We start with a 90-residue helical minibinder, modelled against an N-acetyltransferase from Actinomycetes. Its second helix lies across a largely nonpolar patch of the target, with the first and third helices holding the edges.

The target sequence, possibly a single domain, is: MTDSSADSPAGNSAESPRDPEIRPAVLADVAAVKAVTDAAYGHYIERIGVVPQPMRADHAAEIAAGRVFVTGEPVVGLVVVEACEGHLFLHSIAVHPDAHGQGVGRRLLAFVDAHARALGLPEVRLYTNGKMWENQRLYPRYGYELVERRVDGPYDRLHYRKRLVR

The starting binder is: MSLEEEARKLGQELIRRGKASPELSPSFTVLAALLTFIENGDEFGQSKERALKRARKVREELEKRVKNDPEAQKLLKEIDEYIEKVEKER

Co-folded model of the target and the binder:
Amino acid sequence: MTDSSADSPAGNSAESPRDPEIRPAVLADVAAVKAVTDAAYGHYIERIGVVPQPMRADHAAEIAAGRVFVTGEPVVGLVVVEACEGHLFLHSIAVHPDAHGQGVGRRLLAFVDAHARALGLPEVRLYTNGKMWENQRLYPRYGYELVERRVDGPYDRLHYRKRLVR
Amino acid sequence: MSLEEEARKLGQELIRRGKASPELSPSFTVLAALLTFIENGDEFGQSKERALKRARKVREELEKRVKNDPEAQKLLKEIDEYIEKVEKER
């Protein structure tokens, strides 16, 4: 995840064929959401010793609840978010490995920020496994700060938050 | 009240009502997210025009499902009025 491409991530006011839309997922997307999630998280199973929670999620239920947002045709990236009291929770972000290095993850995280701001929520929260050290390097670059490490059953979780400008 | 502040208030109300109605929660949640796309223009690849069109469709579908719910009907009317204000500002 360390690609710091010099290409401008600047959005444009017209639809750009280079930047596919981010949109709410529909039930027809269930298979694609599963495939992207499995591709993005599957390699962690051996490293962390458990199946990552995003791979265990009931994708149809999350889509049916309106919590899943996707990008790409075919779908290559997604986030799962939930509005909670006082924060937006980022349950998962997944970018298909074949789409790495194209700014997909950056655009998805920018959407998470914009959505939290649009709902008047002062921060975004997430957790990641302690052995997912790529994520531990990633989230601080996007303004997240580590606030706590907790063991929840078989999961060793690092909790992050990003305080949004008021 | 600015359009941004109005969208924020409407989005929070949509989320609150979605939590109270499991059958309708996805539609309220999606509509709240579409307000985010409307307020951010095409930053996320979904043009404001497309987001407005999708928001109208979701609102219309919700309206059919809340015929006996005056509070939801009022909220959907406020969403429609918000959409009209956004289009006049374009």

All structures here are models, and every verdict on whether binding rises, falls or holds comes from calculation, not experiment.

Along the second helix, binder P26, T29, V30 and A33 meet target A64, A65, G66, P24 and F69. Further on, T36, F37 and F44 cover the target's I22 and its helix carrying A110, F111, A114, H115 and A118. At one edge, binder Q12 hydrogen-bonds to the backbone of target L119. At the other, binder R50 and R54 form salt bridges with target E21. Each variant is compared with its parent, the best design up to that point.

The first variant combines T29R and I79V, and predicted binding is far weaker. Binder T29 rests against target G66, while I79, in the fourth helix, has no lasting contact with the target. The variant cannot be placed reliably, and we cannot say from this pair how the loss divides.

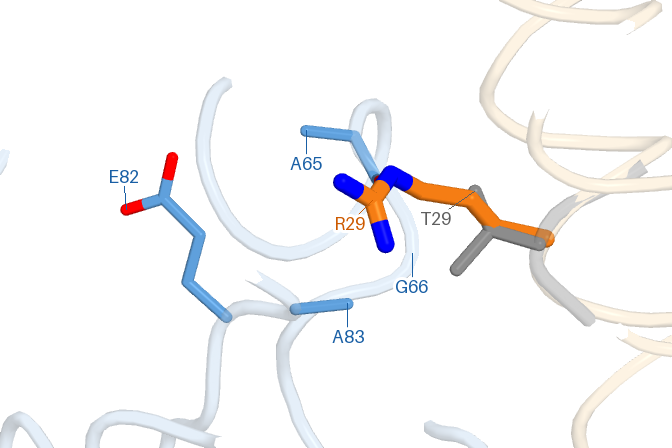
T29R beside target A65, G66, E82 and A83, with the old side chain gray, the new one orange and target residues blue. Only one of the repeated predictions is pictured each time, with dashes for its possible hydrogen bonds; the text goes by what most predictions agree on, which may be fewer bonds.

Next come G11A and F44L, which together are predicted to destabilize the complex greatly. Binder G11 only grazes target L119. F44 lies against target I22, A110, F111 and A114, and shares a backbone hydrogen bond with I22. No dependable pose emerges, and either replacement could be responsible.

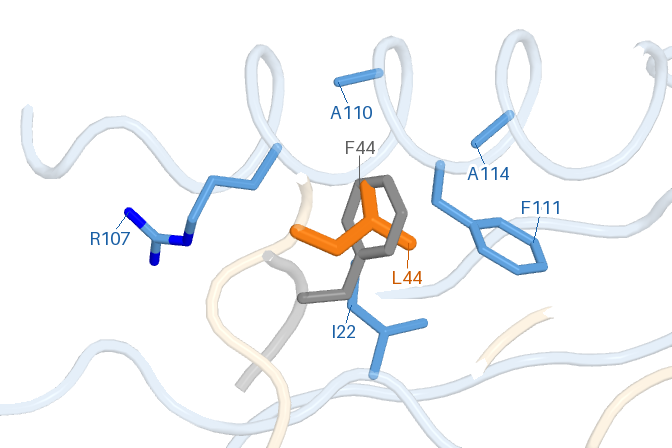
F44L among target I22, R107, A110, F111 and A114.

With Q12K, the variant is inferior by the score. The binder's glutamine both leans on target L119 and hydrogen-bonds to its backbone, whereas the lysine variant has no trustworthy placement. Lysine can donate hydrogen bonds too, but its extra reach and charge may suit this spot less well than a neutral amide.

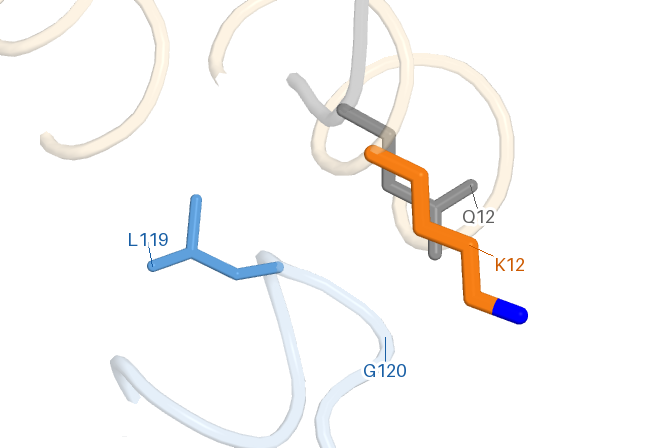
Q12K next to target L119 and G120.

R50H, in the third helix, is expected to reduce affinity sharply. The parent's arginine forms a salt bridge with target E21, and with histidine the pose becomes uncertain. Histidine is shorter and mostly uncharged at neutral pH, so it probably cannot maintain that pairing.

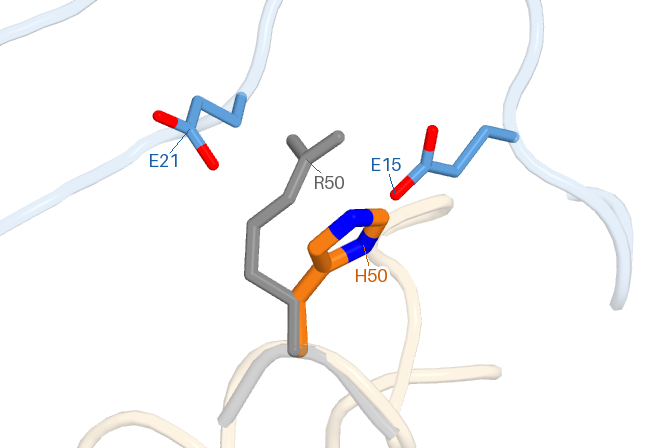
R50H near target E15 and E21, with the variant laid onto the parent's pose.

Now take T29R alone: it is predicted to bind worse. Where threonine sits against target G66, arginine hydrogen-bonds to the backbone of A65, but also brings its positive charge close to target R67. Bulk and repulsion may outweigh the new bond. This replacement could therefore explain part of the larger loss seen with I79V alongside it.

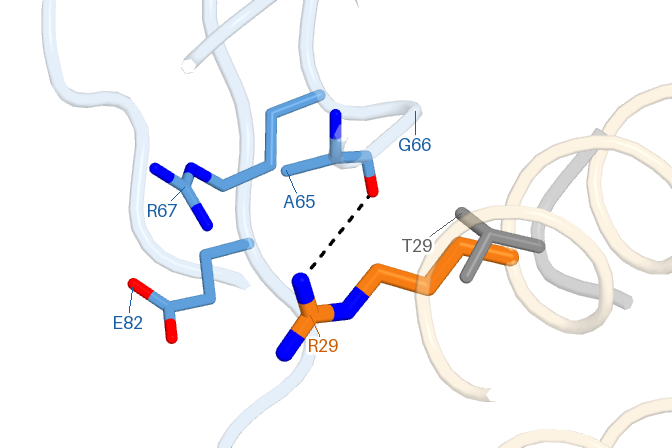
T29R with target A65, G66, R67 and E82.

F44L by itself is expected to enhance affinity greatly. Leucine keeps the contacts with target A110, F111 and A114, while giving up those with I22, including the backbone hydrogen bond. Elsewhere, binder I15 gains contact with target L119, and N40 with A114. Perhaps the smaller side chain lets the binder settle closer to the target helix. The result also points to G11A as the trouble in the earlier pair, possibly because there is little room beside L119. The L44 variant becomes the parent.

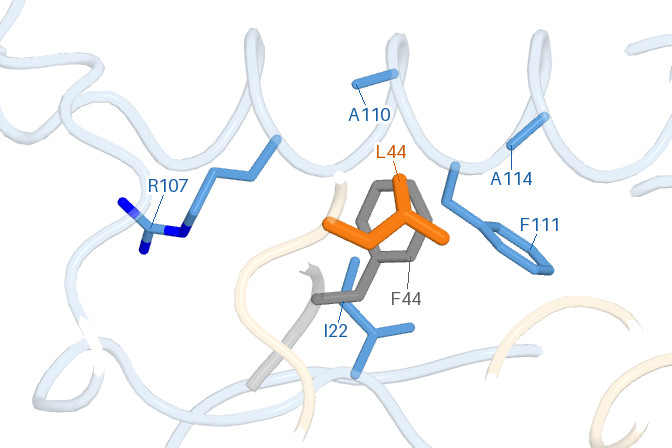
F44L amid target I22, R107, A110, F111 and A114.

On this parent, F37I and E61G together make predicted binding much stronger. Binder I37 touches target I22 and F111, just as the phenylalanine does, and position 61 stays clear of the target with either residue. Binder V30 gains contact with target G66, A33 with H115, and L34 with P24. Meanwhile, binder R8 loses target G120, and K19 loses a hydrogen bond to the backbone of A83. A more compact residue at 37 may seat the second helix more snugly, but neither replacement is tested alone, so the credit stays shared. Both are carried forward into the new parent.

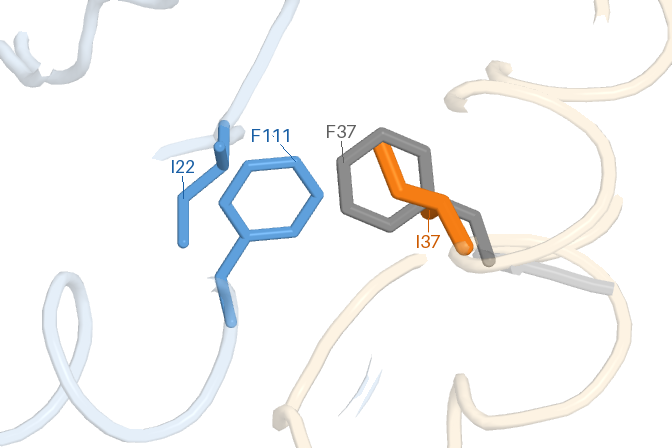
F37I against target I22 and F111.

The variant with N40L and L44F is far inferior by the score. Binder position 40 touches target A114 with either side chain. The restored phenylalanine keeps A110, F111 and A114 and adds a backbone hydrogen bond to target R107, while binder Q46 loses its bond to the backbone of P20. This fits a preference for leucine at 44, although N40L may contribute.

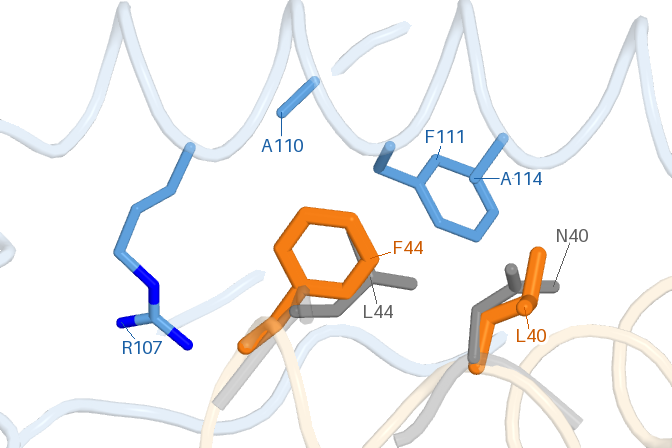
L44F and N40L beside target R107, A110, F111 and A114.

K19L, in the first helix, is predicted to bind much worse. The binder's lysine only brushes target E85, and the leucine variant has no reliable pose. Losing a positive charge near a glutamate might matter, but so light a contact does not readily explain so large a drop.

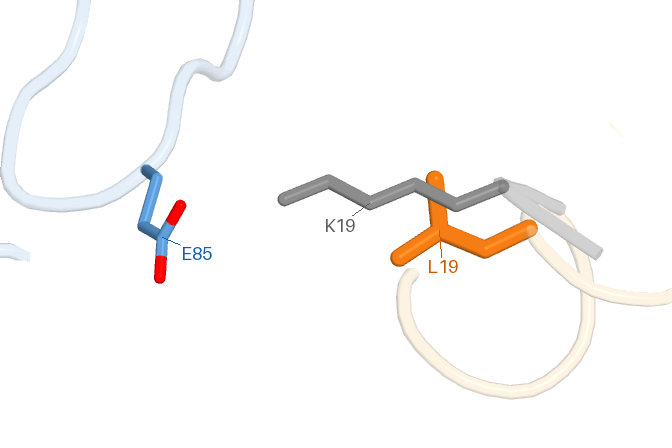
K19L near target E85.

Making R50A and R54F together is predicted to destabilize the complex severely. In the parent, both arginines form salt bridges with target E21. Alanine at 50 scarcely reaches it, and phenylalanine at 54 retains only the contact with target R23. The binder shifts: Q12 loses its hydrogen bond to target L119, P26 leaves A64, and L44 leaves A114. Relieving the like-charge approach of R54 to R23 apparently cannot compensate. As with R50H, the charge pairing seems to help hold the binder in position.

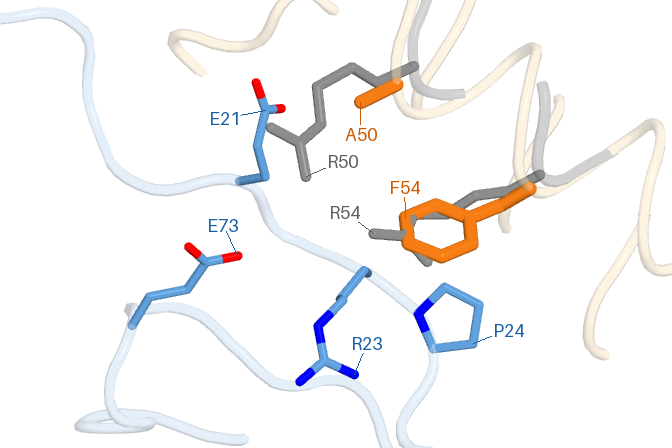
R54F and R50A near target E21, R23, P24 and E73.

For P26F, predicted binding is far weaker. The binder's proline, early in the second helix, nestles against target A64 and A65, and the phenylalanine variant cannot be placed with confidence. A large aromatic ring may not fit there, and proline's constraint on the backbone is lost too.

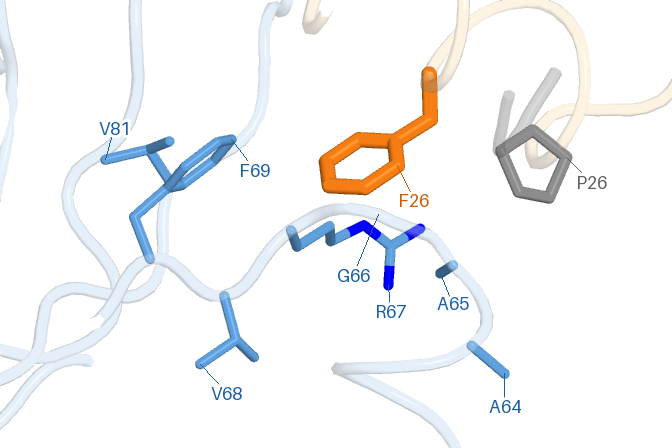
P26F near target A64, A65, G66 and F69, with the variant laid onto the parent's pose.

A turn along the helix, T29I is expected to reduce affinity greatly. In this parent, threonine makes only glancing contact with target A65 and G66; with isoleucine, no convincing pose is found. Both replacements tried here are larger than threonine and lack its hydroxyl, which suggests that a small polar residue suits the position.

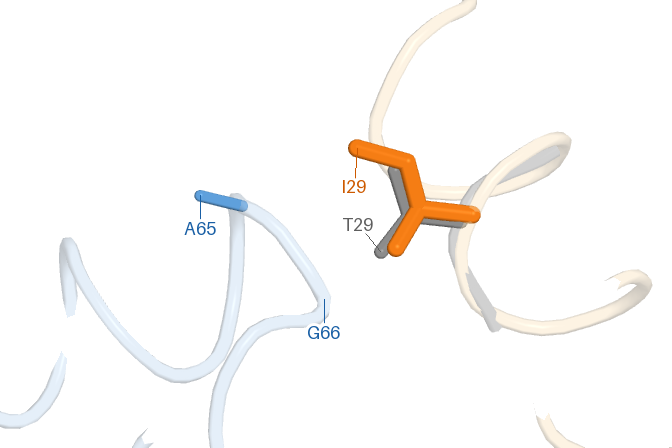
T29I beside target A65 and G66, with the variant laid onto the parent's pose.

The pair P26V and L44T is predicted to bind far worse. It alters both ends of the second helix, where proline meets target A64 and A65 and leucine meets A110, F111 and A114, and the resulting pose is unreliable. Threonine is short and polar for that nonpolar patch, and both newcomers are beta-branched, which helices tend to disfavor. Their effects cannot be separated.

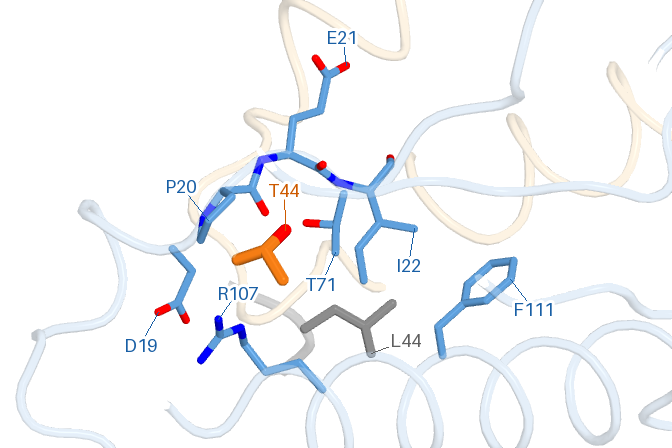
L44T near target I22, R107 and F111, with the variant laid onto the parent's pose.

R8Q with P26S gives a variant that is greatly inferior by the score. Binder R8 skims target R117, A118, G120 and R166, while P26 has its contact with A64 and A65. Again the model finds no dependable placement. Large, branched and small residues at 26 have now all accompanied losses, hinting that proline itself matters, though only P26F is a single replacement.

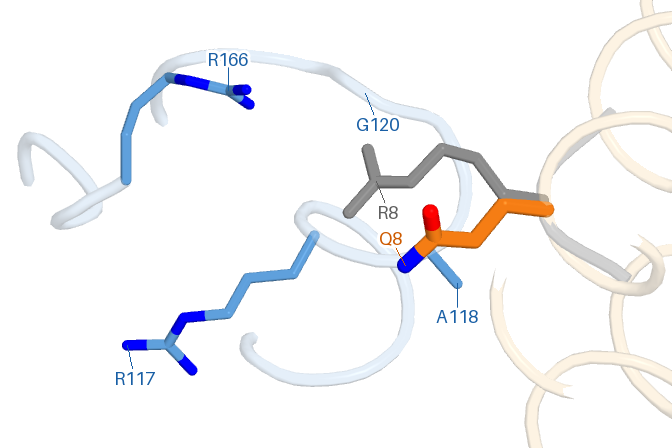
R8Q near target R117, A118, G120 and R166, with the variant laid onto the parent's pose.

With R8H, predicted binding is much weaker. Arginine's light contacts give way to a histidine with no consistent partner on the target. The binder moves, and its Q46 loses the hydrogen bond to the backbone of target P20. The arginine's faint contacts do not explain this sensitivity, but it means R8Q could have contributed to the previous loss.

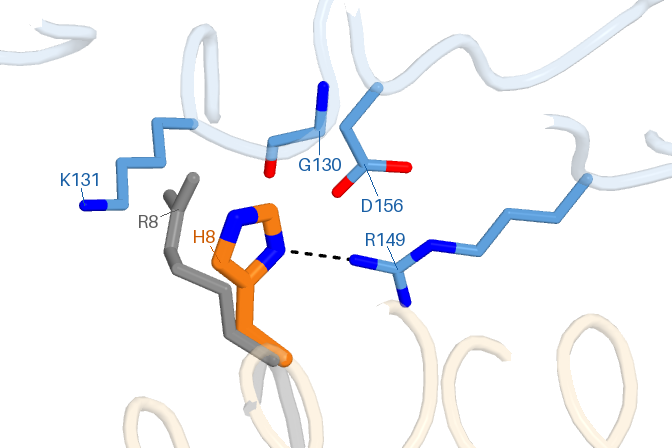
R8H with target G130, K131, R149 and D156, with the parent binder laid onto the new pose.

The best design overall carries F44L, F37I and E61G. Its modelled interface is confident, and it is predicted to bind far better than the starting design.

Its sequence is: MSLEEEARKLGQELIRRGKASPELSPSFTVLAALLTIIENGDELGQSKERALKRARKVREGLEKRVKNDPEAQKLLKEIDEYIEKVEKER

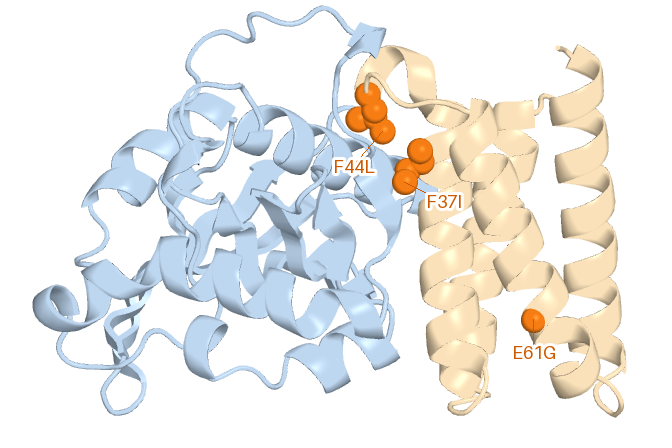
The final complex, with the target pale blue, the binder pale orange and the side chains that differ from the start as orange spheres.

So what does this target want? The predictions favor a central helix with compact nonpolar side chains. Leucine at binder 44, against target A110, F111 and A114, has the clearest support. Isoleucine at 37, against I22 and F111, is supported only together with G61. Binder V30, A33, L34, T36 and N40 complete this surface, with T36 hydrogen-bonding to target H115, though none is varied alone. Beside target A64 to G66, the models prefer proline at 26 and the small threonine at 29.

At the edges, they favor neutral amides that bond to the target's backbone, Q12 to L119 and Q46 to P20 and I22, although Q46 is never replaced. They also favor long, positive side chains at target E21, supplied by R50 and R54, with the evidence firmer for R50.

The changes to avoid, by these predictions, are aromatic bulk at 26 or 44, larger residues at 29 and probably 11, lysine at 12, and loss of the salt bridges. Binder R8 and K19 are also best kept: they hardly touch the target, yet replacing either costs a great deal of predicted affinity.